# Side-chain replacements in a nanobody against a Paenibacillus DNA-binding protein

The target was the sigma factor-like helix-turn-helix DNA-binding protein from Paenibacillus.

Target sequence: MHSAINSAGLTDRQTEAIAWVYGVDLTQERAAAIMGVLRQTVAKLADEAVDKIAAVYQRWDYGEVTCEYSETSQQAA

Starting nanobody, numbered sequentially rather than by an antibody scheme: QVQLVESGGRLVQTGGSLRLSCAASGDTSGIVIMGWFRQAPGKEREFVAAISWSSGNTYYADSVAGRFTISRDNAKNTVALQMNSLKPEDTAIYYCAAVVWLRDGRLAPYWGQGTQVTVSS

The predicted pose of the binder on its target:
């Protein structure tokens, strides 16, 4: 279901950072204020999360993701 | 889809207390964070409080820290906001929000319809 994200191994802080920045679409500054950290800490957490997710998607693109295998075609690079 | 329903908003006097509740329904398995934003007339919507679904960490805006407490109801997909020592500047429409992992891997925000809180002098 959430297999790609669960497979990425995100920490709680990484998950929270991307939830604020990409989920709610807040600026990194506003996300940092909520989390009580520096803006560059949010940027680092978000970058780390994206890198971890991208590694799963690379495997997904080459080996077909679990959700895509059921009925949806996958077009890898 | 996720639906959010707020309740508990009403008129209270300065210094009073009020408890808001928000229930999430639908495909709630992907909830990451739930919380509250508020919007006063003529102002932008602002963050109030949130709780992480996995870690239990809580977050508060500086303007409410020490006066408001967010909590997650037991095994339910419900959050509550206990508001103490209310001030006229807390007057606003309070919106429940959730950030949810969708089945296709996207993060999406969901918003409730809002509940009015009015703090009289």
């Amino acid at each position: 279901m959430h297999s790609a994200i669960n497979s990425a191994g995100l920490t709680d802080r990484q998950t929270e950072a991307i939830a604020w920045v990409y989920g709610v679409d807040l600026t990194q500054e506003r996300a940092a204020a909520i989390m009580g950290v520096l803006r560059q800490t949010v940027a680092k957490l978000a970058d780390e999360a994206v890198d971890k997710i991208a590694a799963v998607y690379q495997r997904w693109d080459y080996g077909e993701v679990t959700c895509e295998y059921s009925e949806t075609s996958q077009q890898a690079a | 889809q996720v639906q959010l329903v707020e309740s508990g908003g009403r008129l209270v006097q300065t210094g009073g207390s009020l408890r808001l509740s928000c229930a999430a329904s639908g495909d709630t398995s992907g909830i990451v964070i739930m919380g509250w934003f508020r919007q006063a007339p003529g102002k932008e919507r602002e963050f109030v409080a949130a709780i992480s679904w996995s870690s239990g960490n809580t977050y508060y805006a500086d303007s409410v820290a020490g006066r408001f407490t967010i909590s997650r109801d037991n095994a339910k997909n419900t959050v509550a906001l206990q508001m103490n020592s209310l001030k006229p500047e807390d007057t606003a429409i309070y919106y429940c929000a959730a950030v949810v992992w969708l089945r296709d891997g996207r993060l999406a925000p969901y918003w409730g319809q809002g509940t009015q809180v009015t703090v009289s002098s």

All structures and effects on binding were predicted by a model, and none was measured.

## Trial 1: S54G, V100S, R103P

Together, S54G, V100S and R103P outperformed the starting design in silico, and the variant became the reference, the design to build on and compare against. In CDR2, Gly54 gave up serine's hydrogen bond to target Asp12. In CDR3, Pro103 lost arginine's packing against target Met1, while position 100 had no lasting contact either way.

Elsewhere, binder Leu107 left target Gly23, but Val32, Trp101 and the Gly105 backbone gained contacts with target Thr15, Leu10 and Tyr69, respectively. The loops may have settled more favorably, though no single replacement could be credited.

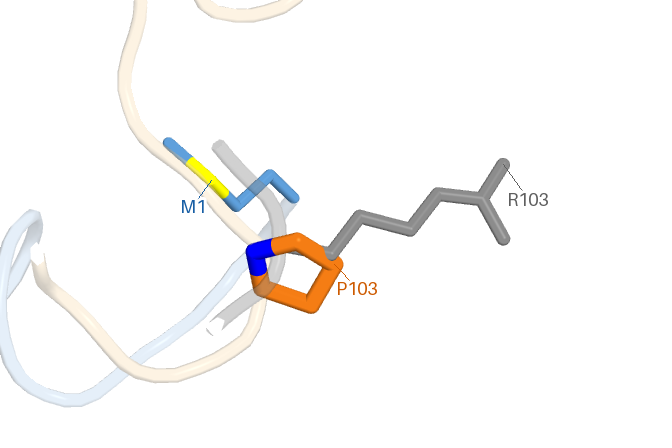
R103P beside target Met1, with the old side chain gray, the new one orange and the target blue. Only one of the repeated predictions is pictured each time, with dashes for its possible hydrogen bonds; only those that persist from model to model count as bonds in the text.

## Trial 2: P109R

P109R ranked far below the reference. Pro109 in CDR3 had rested against target Gly23, where the absence of a side chain lets a compact ring approach the helix closely. The model could not place the arginine variant reliably, so the cause of the drop stayed unclear.

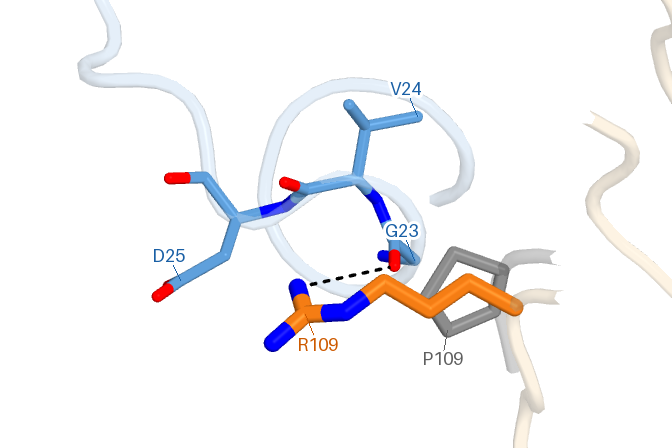
P109R with target Gly23, Val24 and Asp25.

## Trial 3: S55V

S55V was predicted to destabilize the complex. Valine kept this CDR2 position against target Asp12 but lacked the hydroxyl that had bonded to target Glu16. Binder Asn57 picked up a hydrogen bond to that glutamate, yet binder Ile33 and Trp101 both lost some packing. The serine probably helped seat the surrounding interface.

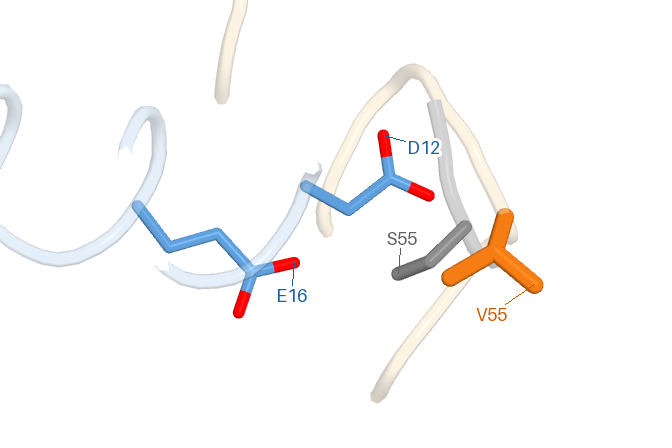
S55V with target Asp12 and Glu16.

## Trial 4: S52R, L107G

With S52R and L107G, the nanobody was much less likely to bind, by the model. Ser52 in CDR2 had hydrogen-bonded to target Glu16, and Leu107 in CDR3 had lain against target Ile18 and Tyr69. No dependable arrangement emerged. Arginine may have crowded a small site, glycine may have removed useful hydrophobic surface, or both.

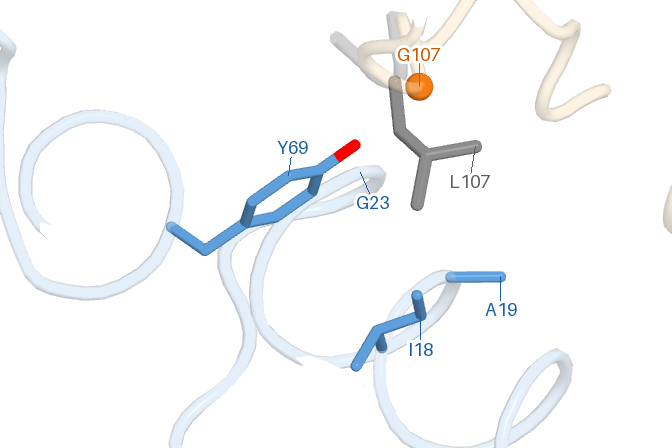
L107G overlaid on the reference pose, with target Ile18, Ala19, Gly23 and Tyr69.

## Trial 5: Y59K, R106L

The pair Y59K and R106L scored far below the reference. Tyr59 in CDR2 had bonded to target Glu16 and covered target Ile34 and Met35, whereas Arg106 in CDR3 only grazed target Glu68 and Tyr69. Losing the aromatic ring seemed the likelier cause, but the replacements came together and the variant's placement was uncertain.

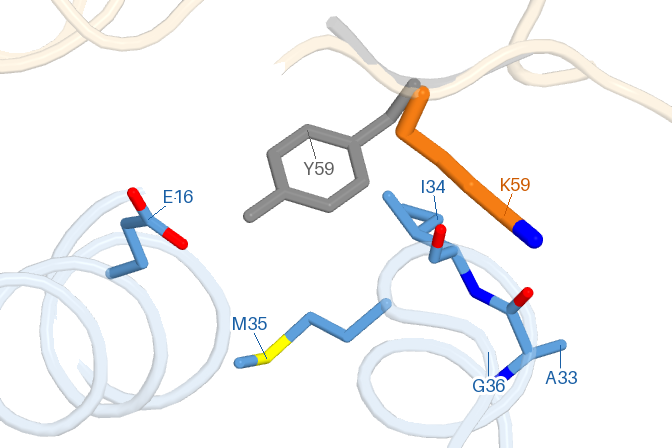
Y59K overlaid on the reference pose, with target Glu16, Ile34 and Met35.

## Trial 6: W101G

W101G alone underperformed by a wide margin in silico. This CDR3 tryptophan had spanned target Ile5, Leu10 and Ile18, and without it the model found no convincing complex. Glycine offers nothing to cover such a hydrophobic patch, which suggested that the indole was a principal anchor.

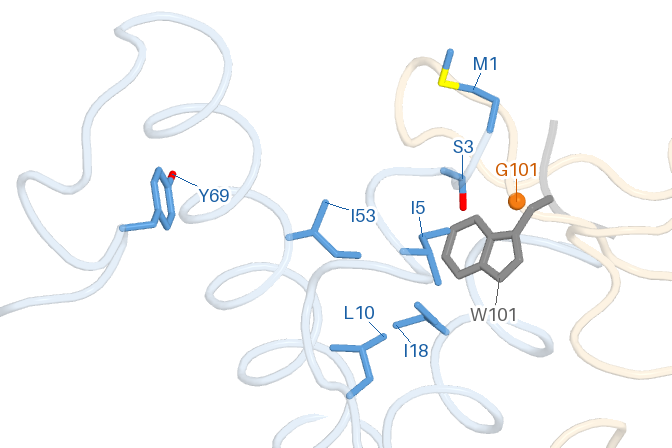
W101G among target Ile5, Leu10, Ile18 and Ile53.

## Trial 7: G30R, A50L, D104T

Combining G30R, A50L and D104T ranked much lower. Gly30 in CDR1 and Asp104 in CDR3 had merely brushed target Met1 and Tyr57, respectively, while Ala50 in CDR2 sat against target Trp20. Leucine may have been too bulky beside that ring, although three simultaneous changes and no trustworthy structure left this conjectural.

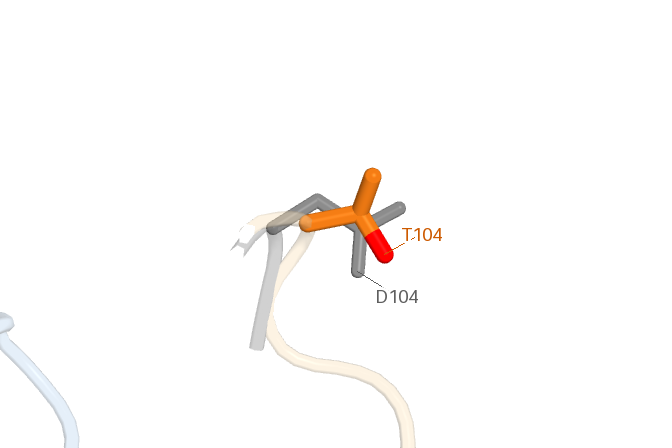
D104T overlaid on the reference pose, with no target residue near enough to draw.

## Trial 8: G54K, S55R, D104F

G54K, S55R and D104F together scored below the reference. Binder Lys54 stayed at the fringe of target Asp12, while Arg55 formed a salt bridge with that aspartate but lost serine's bond to target Glu16. Binder Phe104 met target Tyr57, and Trp101 reached target Ile53.

Against these gains, binder Ile33 withdrew from target Glu16 and Ala19, and Gly105 lost its backbone bond to target Tyr69. The same Ile33 losses had accompanied S55V, hinting that removing Ser55 was again costly.

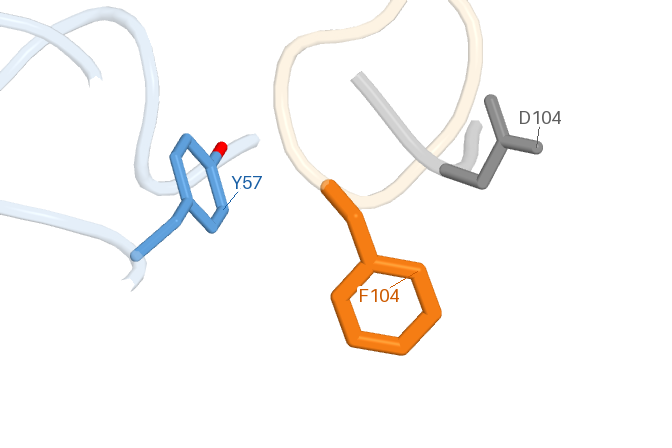
D104F beside target Tyr57.

## Trial 9: I33L

I33L was predicted to stabilize the complex and was carried forward. In CDR1, leucine retained the packing against target Ala19 and Trp20 but dropped isoleucine's contact with target Glu16. Moving the branch one carbon outward perhaps fitted the helix better and kept nonpolar surface away from the carboxylate.

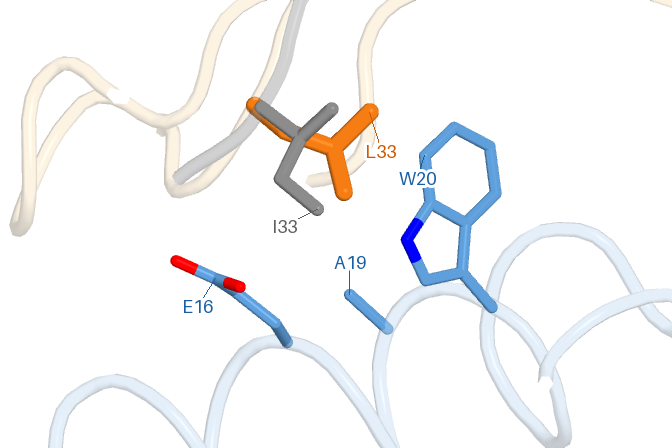
I33L with target Glu16, Ala19 and Trp20.

## Trial 10: S52A, T58I

The CDR2 replacements S52A and T58I ranked higher, and both entered the reference. Ala52 still lay against target Glu16, without serine's hydrogen bond, and position 58 had no persistent contact before or after. Over in CDR3, Arg106 gained packing and a backbone hydrogen bond with target Tyr69. The Ser52 hydroxyl thus appeared dispensable, but the local contacts did not explain the gain.

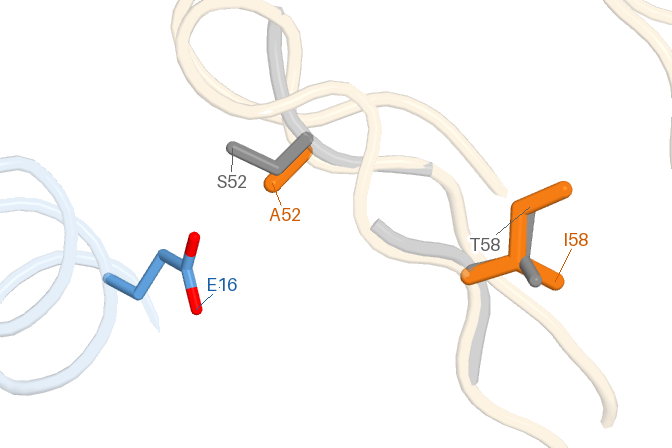
S52A and T58I with target Glu16.

## Trial 11: G30S, V32P, P109R

The variant carrying G30S, V32P and P109R underperformed in silico. In CDR1, Ser30 lost a faint contact with target His2, and Pro32 stayed on target Thr15. Binder Arg109 remained against target Gly23. However, the nanobody shifted, and its Gly105 and Arg106 lost their hold on target Tyr69, with no new contacts to compensate.

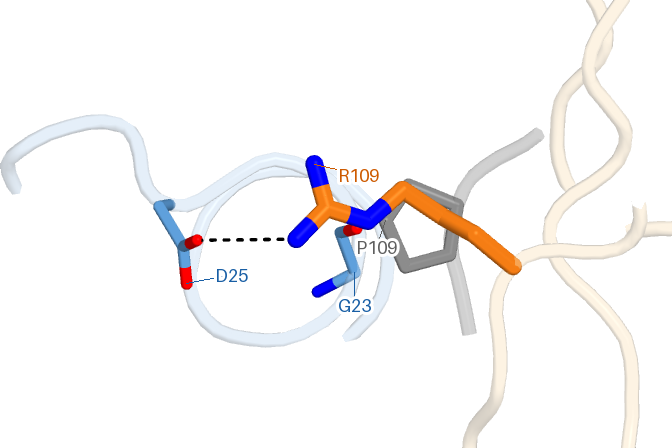
P109R with target Gly23 and Asp25.

## Trial 12: S29K, G30F, R106L

By the model, S29K, G30F and R106L made binding less likely. Binder Lys29 found no steady partner, but Phe30, Leu102 and Pro103 all engaged target His2. Meanwhile, binder Leu106 lost arginine's contacts with target Tyr69, and the neighboring backbone lost its bonds to target Tyr57 and Tyr69. Contacts near the target's amino terminus were apparently a poor exchange for that network.

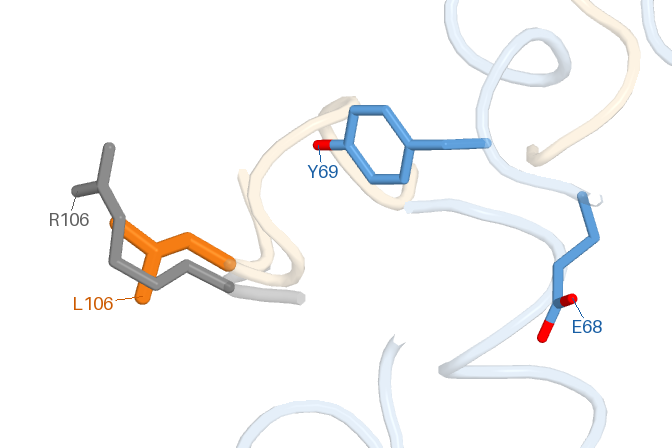
R106L with target Glu68 and Tyr69.

## Trial 13: Y59N

Y59N ranked lower than the reference. The binder's tyrosine had by now been hydrogen-bonded to both target Arg13 and Glu16. The shorter asparagine touched target Ile34 and bonded to its backbone, but no longer reached Arg13, Glu16 or Met35. New packing between framework Phe37 and target Trp20 evidently did not make up the difference.

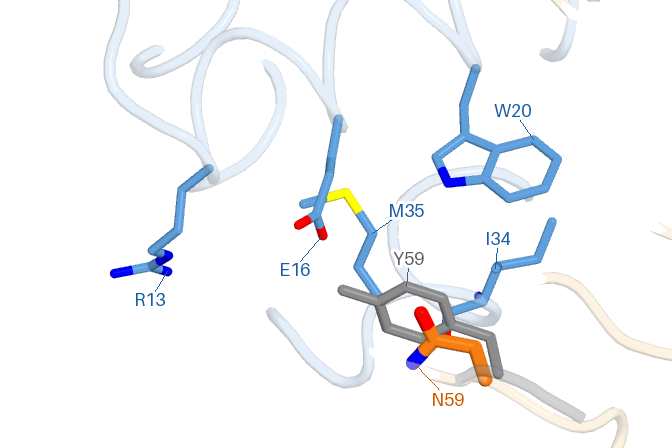
Y59N with target Arg13, Glu16, Trp20, Ile34 and Met35.

## Trial 14: Y59W, P103T

Y59W with P103T scored about level with the reference and was not kept. Binder Trp59 lost tyrosine's hydrogen bonds but preserved packing on target Glu16, Ile34 and Met35, adding Trp20. Binder position 103 remained peripheral. An aromatic face therefore seemed to matter more at position 59 than the hydroxyl, though the second replacement clouded the comparison.

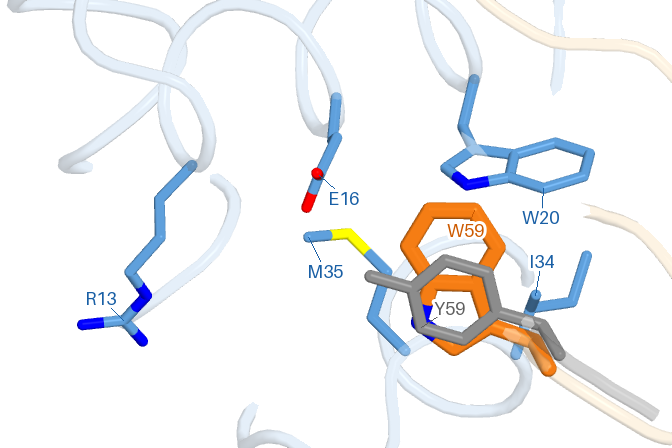
Y59W with target Arg13, Glu16, Trp20, Ile34 and Met35.

## Trial 15: Y59E

Y59E was predicted to destabilize the complex severely, and no reliable binding mode was found. Glutamate removed the ring that covered target Ile34 and Met35 and would have put a negative charge near target Glu16. That repulsion may explain why it fared worse than neutral asparagine.

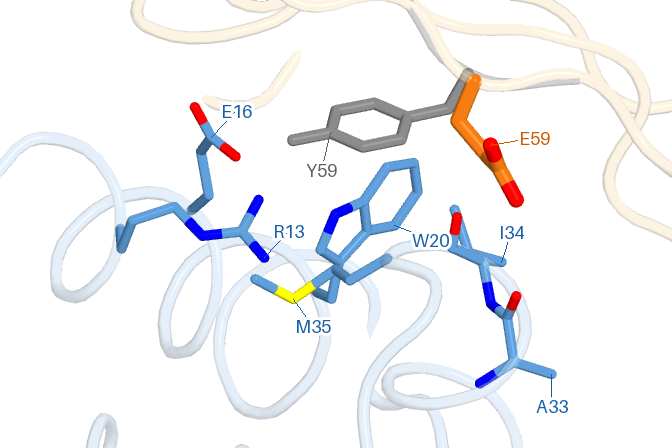
Y59E overlaid on the reference pose, with target Arg13, Glu16, Ile34 and Met35.

## Trial 16: G30S, P109R

G30S and P109R ranked roughly even with the reference, which stayed unchanged. Binder Ser30 made no lasting contact. Arg109 lay along target Gly23 and Val24, bonded to the Val24 backbone and formed a salt bridge with target Glu71. The nanobody shifted, and these gains perhaps offset the contacts its Gly105 and Arg106 lost with target Tyr69.

Trial 11 differed only by V32P, implicating that proline in its decline. The contrast with trial 2 suggested that tolerance of Arg109 depended on the rest of the nanobody.

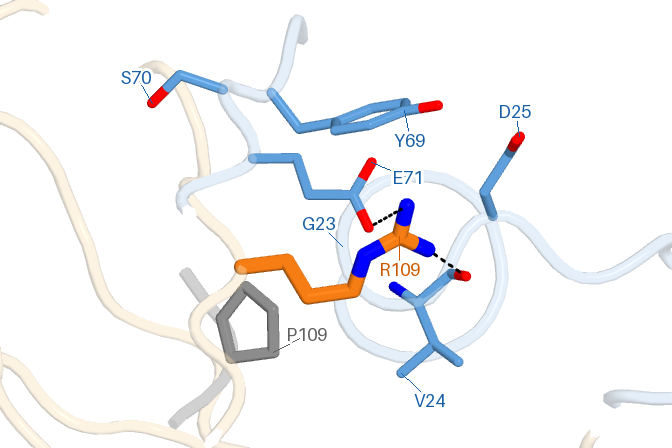
P109R with target Gly23, Val24, Tyr69 and Glu71.

## Trial 17: L33S, L102I, L107E

L33S, L102I and L107E together fell far below the reference in the ranking. Binder Leu33 had covered target Ala19 and Trp20, Leu107 had covered target Ile18, and Leu102 had no stable partner. The model could not settle on a complex. Making two hydrophobic contact residues polar was a plausible cause, though their effects could not be separated.

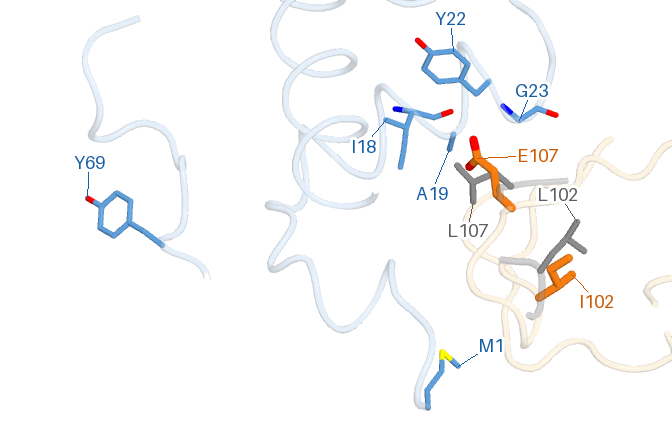
L107E and L102I with target Met1, Ile18, Tyr22 and Tyr69.

## What the predictions favor

The best design came from trial 10 and ranked far above the start, carrying I33L, S52A, S54G, T58I, V100S and R103P.

Final sequence: QVQLVESGGRLVQTGGSLRLSCAASGDTSGIVLMGWFRQAPGKEREFVAAIAWGSGNIYYADSVAGRFTISRDNAKNTVALQMNSLKPEDTAIYYCAAVSWLPDGRLAPYWGQGTQVTVSS

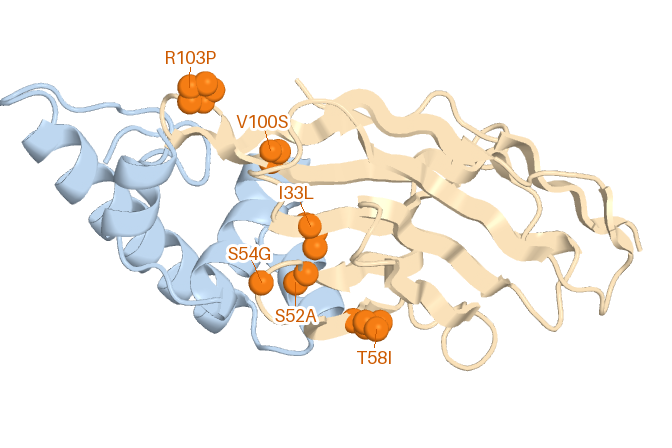
The final complex, with the target pale blue, the binder pale orange and side chains that differ from the start as orange spheres.

The predictions favored hydrophobic cover of the target's helical face. That meant binder Trp101 over target Ile5, Leu10, Ile18 and Ile53, leucine at 33 against target Ala19 and Trp20, and an aromatic ring at 59 over target Ile34 and Met35. Binder Leu107 on target Ile18 probably contributed too.

In CDR2, they favored Ser55 bonding to target Glu16 and, less certainly, small side chains at 50 and 52. The best design also bonded the backbone of binder residues 105 to 107 to target Tyr69.

The predictions argued against stripping the side chain from binder position 101, putting asparagine or glutamate at 59, or using valine at 55 or proline at 32. Combined replacements also cast doubt on lysine at 59 and polar residues at 33 and 107. At 109, proline was the safer choice, since no variant with arginine there improved on its reference.